# Shaping a minibinder against HypC/HupF

The target is the hydrogenase assembly chaperone HypC/HupF: MCLGIPMLIEKIQDNKAVASFMNVRREIRIDVVPEVKPGDYVMVHAGMAIEILNQEEAQETLEMWKELGDENVFLR

The starting design is an 85-residue minibinder: MREEVKRHVRMHVRVAERMPAVLSDREIRDFFRELLIDLEGFYRMMGDDAALLNLVQRLRAGLESGDVPRLLRAFKEGALNFINN

This is the structural model for those sequences.
Amino acid sequence: MCLGIPMLIEKIQDNKAVASFMNVRREIRIDVVPEVKPGDYVMVHAGMAIEILNQEEAQETLEMWKELGDENVFLR
Amino acid sequence: MREEVKRHVRMHVRVAERMPAVLSDREIRDFFRELLIDLEGFYRMMGDDAALLNLVQRLRAGLESGDVPRLLRAFKEGALNFINN
């Protein structure tokens, strides 16, 4: 089950963006959050940015994903 | 777990409001088909949750109708009920 993937927006062209997660780049759709800018973090579901994350949300989400492979329990 | 699902659903309510302006009917249906799969998974994990079941049933019916305005209305109504209960 997928709650969404946090991705960093690197480049924007029209209704699409190049975004990255853990050194993997993907093209995603930004139609529903057109206000996004390079340097923003977004939550991605089904190949589409669904929400712009603030700095705290992005940091927490990235740390959670990083720890899943180590079986560490994320607090907060 | 239920609070995480509520947060996830709340994000999608905001996204759904913007969809008709920027996505085709097919793109909207494809997106909600993926969301339905996720929500059905959460329902199986959470057990007998009446509000979540209601949302799943409304979303499924909306998708089966083939009518995107009905799909979006069904989702919004079911989602708001789930978030508030």

The site combines target strand residues, including Met43, His45, Met48 and Ile50, with loop residues such as Leu3, Val32 and Ala46. The target's Arg29, Asp31, Glu35 and Glu51 add charge. The binder meets this surface mainly with helices 1 and 2.

All structures and outcomes here come from computation, and none has been measured in an experiment. Each variant is compared with the parent sequence, the best design up to that point.

## Helix 1, helix 2 and a site outside the interface

What does Val22→Asn do at the end of binder helix 1? It is expected to hurt. Valine rests against the target's Asp31 and Val32, whereas the variant has no reliable modelled placement. A polar amide may be a poor substitute in this small nonpolar contact.

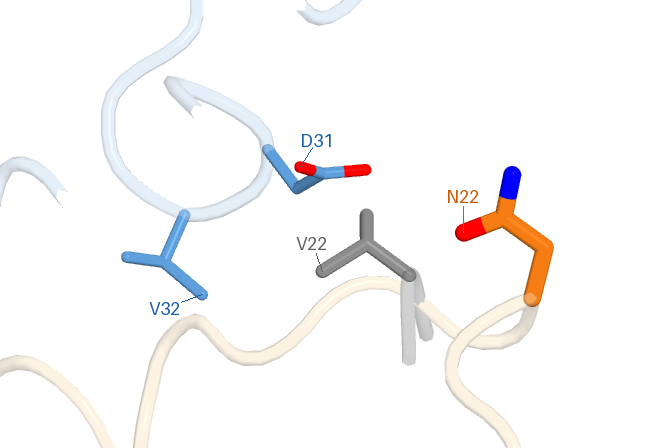
Val22→Asn, laid onto the parent's pose by target Asp31 and Val32, with the old side chain gray, the new one orange and target residues blue. The close-ups each come from a single predicted structure, whose polar contacts are dashed; some don't hold up in repeat predictions, and the text doesn't count them.

How does Leu35→Tyr fare in helix 2? This variant is predicted to bind worse. Leucine only grazes the target's His45, and with tyrosine the binding geometry becomes uncertain, perhaps because the larger, more polar side chain fits poorly.

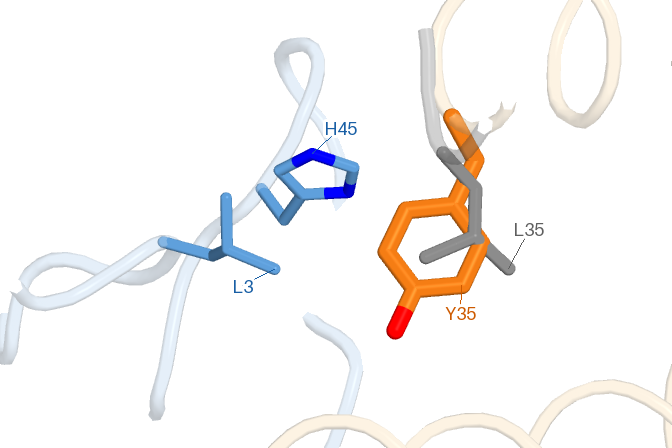
Leu35→Tyr beside target Leu3 and His45.

What follows from Asp38→His, a turn further along? The predicted effect is negative. Aspartate forms a hydrogen bond with the target's His45, and the variant cannot be placed with confidence. The compact carboxylate probably makes a better partner for that ring than another histidine does.

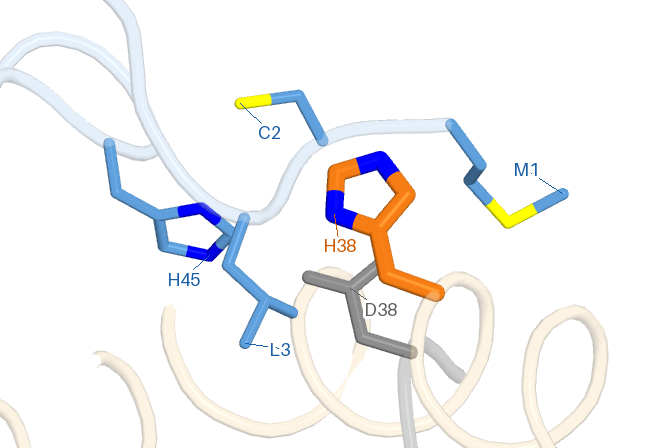
Asp38→His with target Met1, Cys2, Leu3 and His45.

Does the charge reversal Arg70→Glu in helix 4 matter? Predicted binding is about the same, so the starting design remains the parent sequence. Neither side chain keeps up any contact with the target.

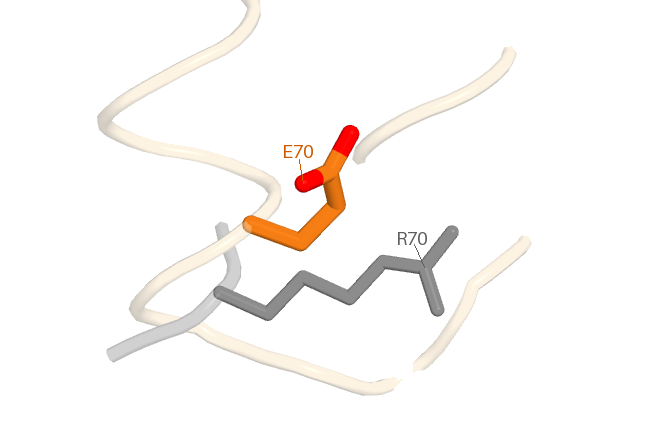
Arg70→Glu, with no target residue close enough to draw.

## Facing the target's strands

What happens with Phe31→Gln in helix 2? The mutation is expected to enhance affinity and is carried forward. Phenylalanine lies against the target's Ala46 and Ile50, while glutamine hydrogen-bonds to the Ala46 backbone and touches Met48. Satisfying a backbone polar group may explain the gain, although the binder also shifts. Its Asp25 pairs with target Arg29 but approaches the like-charged Asp31, and its Val15, Val22 and Leu23 lose some nonpolar contacts.

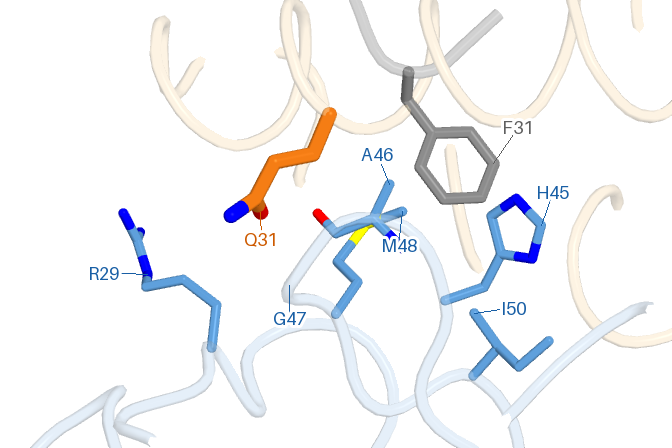
Phe31→Gln among target residues including Ala46, Met48 and Ile50.

And Gln31→Ser, which keeps the position polar? Serine is predicted to bind worse. The hydrogen bond to target Ala46 disappears, leaving only glancing contact with His45 and Met48. The binder moves, gaining helix 1 contacts with target Leu3, Thr61 and Met64 but losing contacts with Arg29. Serine seems too short to do glutamine's job.

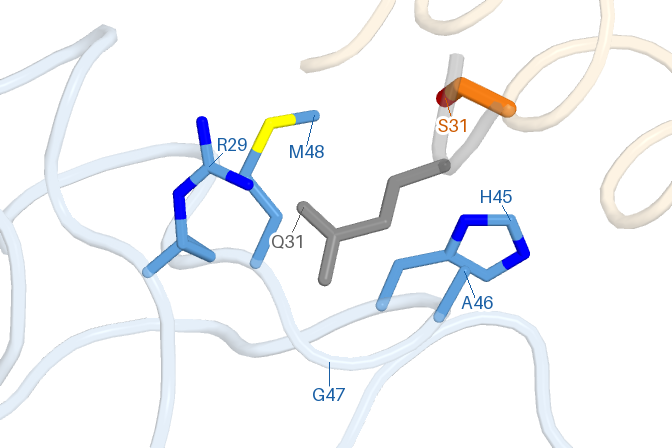
Gln31→Ser near target His45, Ala46 and Met48.

How does helix 1 respond to Met11→His? The mutation is expected to reduce affinity. Methionine lies along the target's Ile50 and Glu51, and no dependable arrangement emerges with histidine. A flexible nonpolar chain may follow this strand more easily than a rigid polar ring.

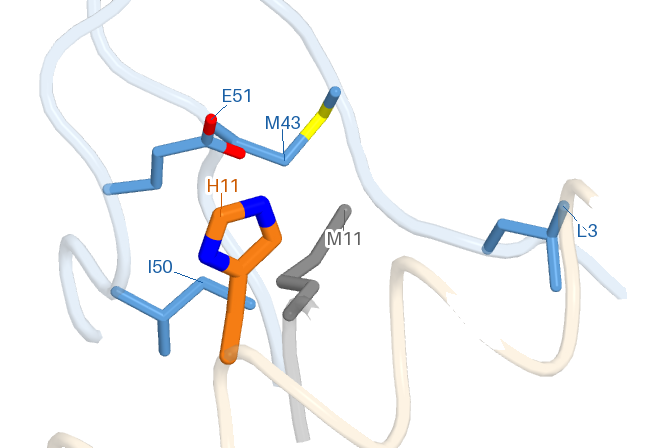
Met11→His with target Leu3, Met43, Ile50 and Glu51.

Back in helix 2, what does Gln31→Ile do? The predicted effect is strongly negative. Isoleucine's branched hydrocarbon cannot reproduce glutamine's hydrogen bond to the backbone of target Ala46. That loss plausibly contributes, but the variant's placement is too uncertain to show new contacts.

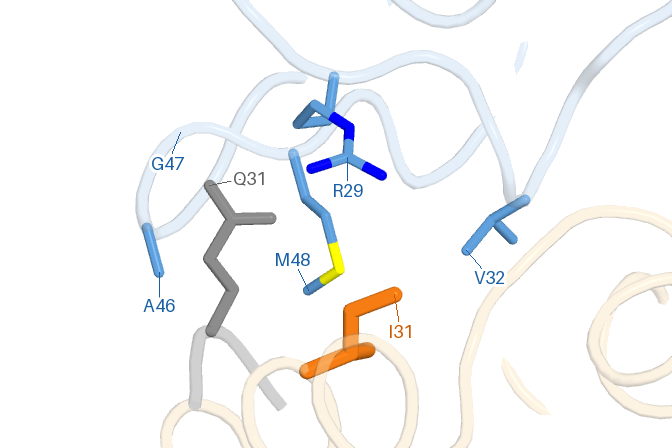
Gln31→Ile, laid onto the parent's pose near target Ala46, Gly47 and Met48.

What about Leu35→Gln, one turn away? This variant is predicted to bind far worse. In the current parent sequence, leucine sits against the target's His45 and Met48, while glutamine yields no trustworthy complex. Together with the tyrosine result, this suggests a preference for a medium-sized nonpolar side chain.

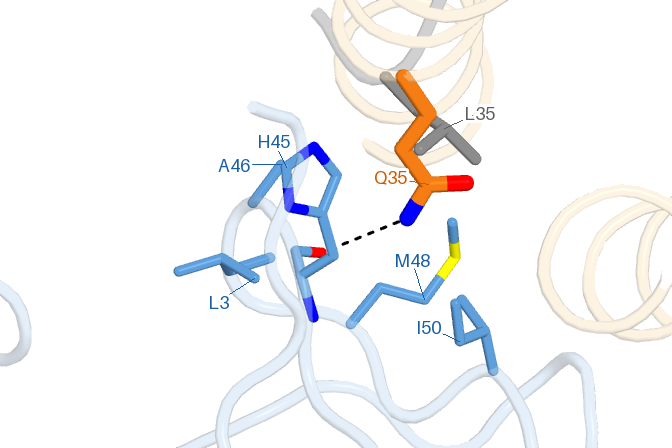
Leu35→Gln among target residues including His45, Met48 and Ile50.

## The target's N-terminus and its Val32–Ile50 patch

What is the effect of Phe42→Ile, late in helix 2? It is expected to help, and it joins the parent sequence. Phenylalanine only brushes the target's Met1, whereas isoleucine settles against Met1 and Leu3, perhaps because a smaller hydrophobic group lets the helices seat differently. As the binder shifts, its His8 reaches target Met43, and its His12 touches target His45 and hydrogen-bonds to the Leu3 backbone. Binder Asp25 leaves both its partner Arg29 and the like-charged Asp31.

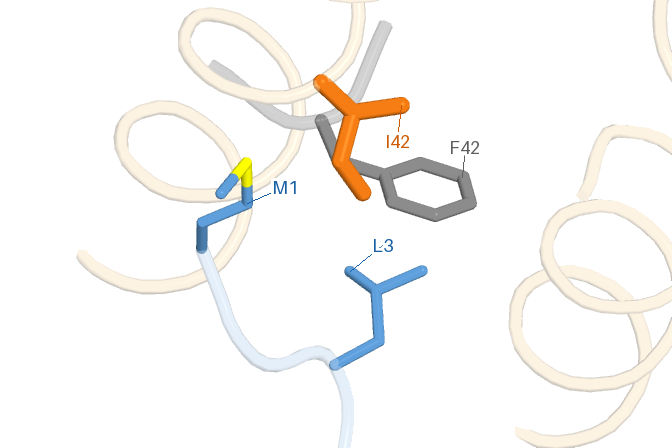
Phe42→Ile by target Met1 and Leu3, with the earlier binder laid onto the new pose.

How does Val15→Trp play out in helix 1? Affinity is expected to fall. Both side chains contact the target's Val32 and Ile50, so the contacts alone do not explain the result. The bulky, rigid ring may be awkward to accommodate.

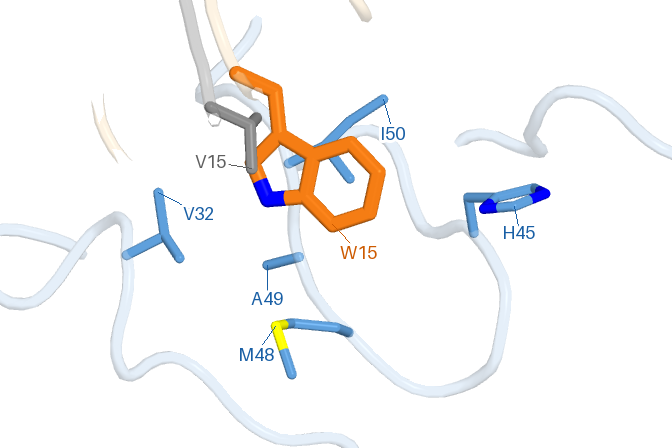
Val15→Trp facing target Val32, His45, Met48 and Ile50.

What comes of Met45→Val toward the end of helix 2? The predicted effect is neutral, and methionine stays. Valine gives up the contact with target Met1, which suggests that this contact contributes little.

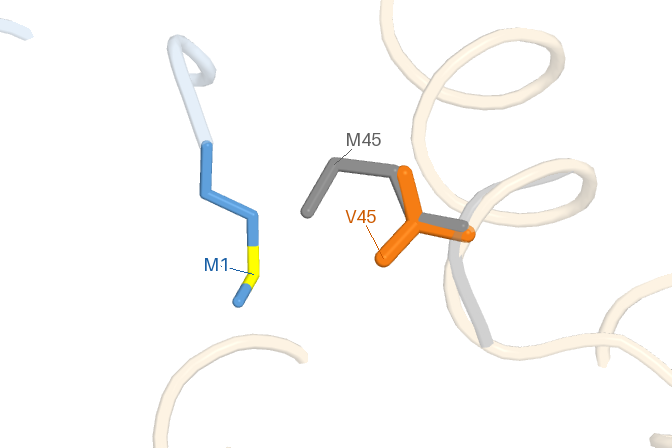
Met45→Val beside target Met1.

How does Leu39→Met, in the same helix, compare with the parent sequence? It is predicted to bind worse. Leucine touches the target's Leu3, but methionine finds no lasting partner. The binder moves, bringing its Met11 and His12 against Leu3 and restoring its Asp25 salt bridge, while the His8 and His12 contacts that arrived with Ile42 are lost. Leucine's shape may help hold the helices in position.

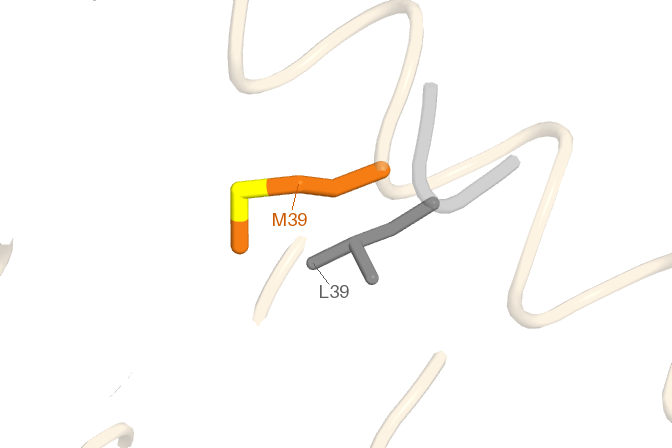
Leu39→Met, with the earlier binder laid onto the new pose and no target residue near enough to draw.

What does Val15→Met bring to helix 1? The predicted effect is positive, making this variant the parent sequence. Methionine keeps valine's contacts with target Val32 and Ile50, and binder Leu23 now reaches Val32 too. Methionine is more flexible than tryptophan and suits a helix better than valine, and either property could matter.

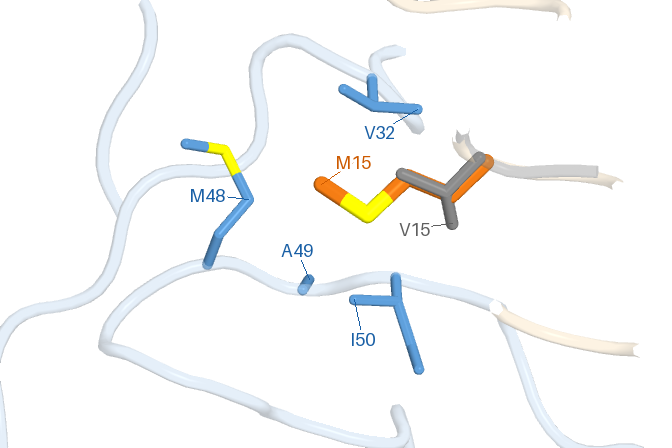
Val15→Met facing target Val32, Met48, Ala49 and Ile50.

## Across the site, from target Arg29 to Leu3

What happens when Glu27→Ala removes a charge early in helix 2? Expected affinity hardly changes, and glutamate is retained. The salt bridge to target Arg29 is lost, while binder Gln31 moves its hydrogen bond from the backbone of target Ala46 to that of His45. The ion pair appears dispensable.

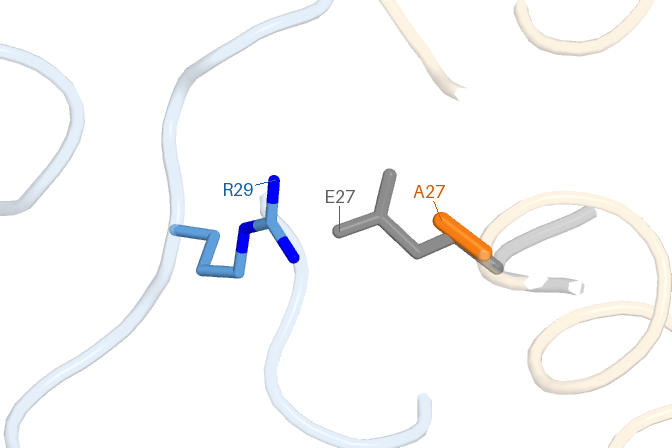
Glu27→Ala beside target Arg29.

What does shortening a helix 1 side chain with Met15→Ala do? It is expected to enhance affinity and is kept. Alanine touches target Ile50 but not Val32, and binder Leu23 also loses Val32, so added contact cannot be the reason. Alanine's strong preference for helices and its easy fit may explain why it outranks methionine, with branched valine and bulky tryptophan further behind.

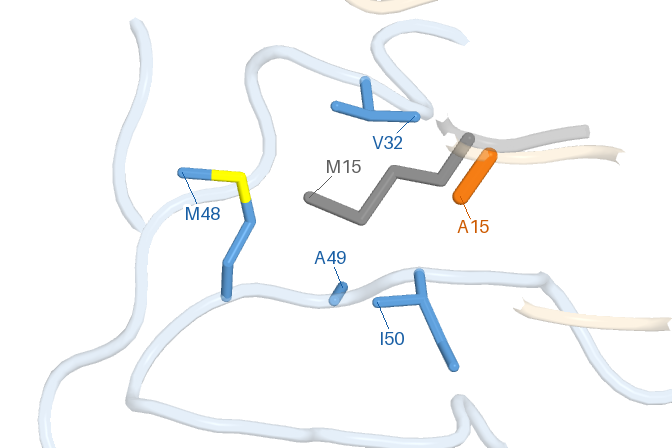
Met15→Ala facing target Val32, Met48, Ala49 and Ile50.

How does His8→Glu fare earlier in helix 1? It is predicted to bind about as well as the parent sequence, which keeps histidine. Glutamate preserves the contacts with target Leu3 and Met43, adds Cys2, and hydrogen-bonds to the backbones of Leu3 and Gly4. Binder His12 meanwhile loses its own bond to Leu3, so the gains and the loss may offset each other.

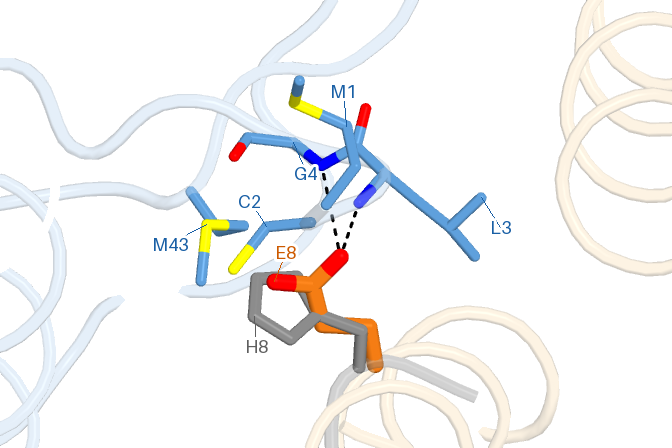
His8→Glu with target Cys2, Leu3, Gly4 and Met43.

## The whole interface

The best design overall carries Val15→Ala, Phe31→Gln and Phe42→Ile, and is predicted to bind far better than the start, with a confidently modelled interface.

Its sequence is: MREEVKRHVRMHVRAAERMPAVLSDREIRDQFRELLIDLEGIYRMMGDDAALLNLVQRLRAGLESGDVPRLLRAFKEGALNFINN

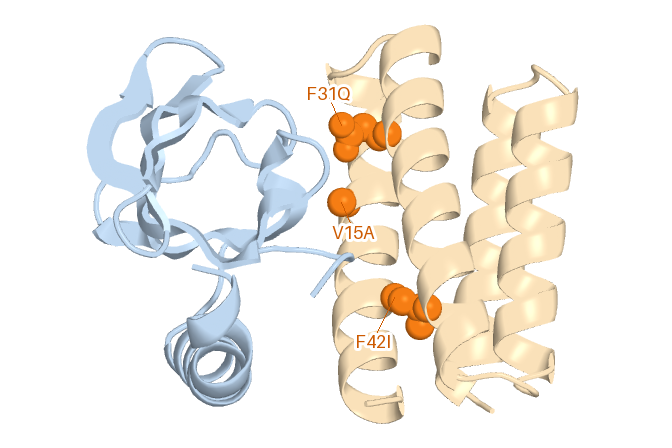
The final complex, with the target pale blue, the binder pale orange and the side chains that differ from the start as orange spheres.

On binder helix 2, the predictions favor polar partners for the target's His45 and Ala46. Aspartate at position 38 bonds to the histidine, and glutamine at 31 is long enough to reach the alanine's backbone. Around them, medium-sized aliphatic side chains do best, with binder Leu35 against target His45, and binder Leu39 and Ile42 against target Leu3.

On binder helix 1, the predictions favor a small, helix-forming residue at position 15, flexible methionine at 11 and nonpolar valine at 22. In the final model, binder His12 bonds to the target's Leu3 backbone, and binder Arg14 and Arg18 form salt bridges with target Glu51 and Glu35, although no variant tests these positions.

Binder positions 8, 27, 45 and 70 tolerate the mutations tried. The predictions argue against large rings at 15, 35 and 42, short or nonpolar side chains at 31, polar replacements at 11, 22 and 35, histidine at 38 and methionine at 39.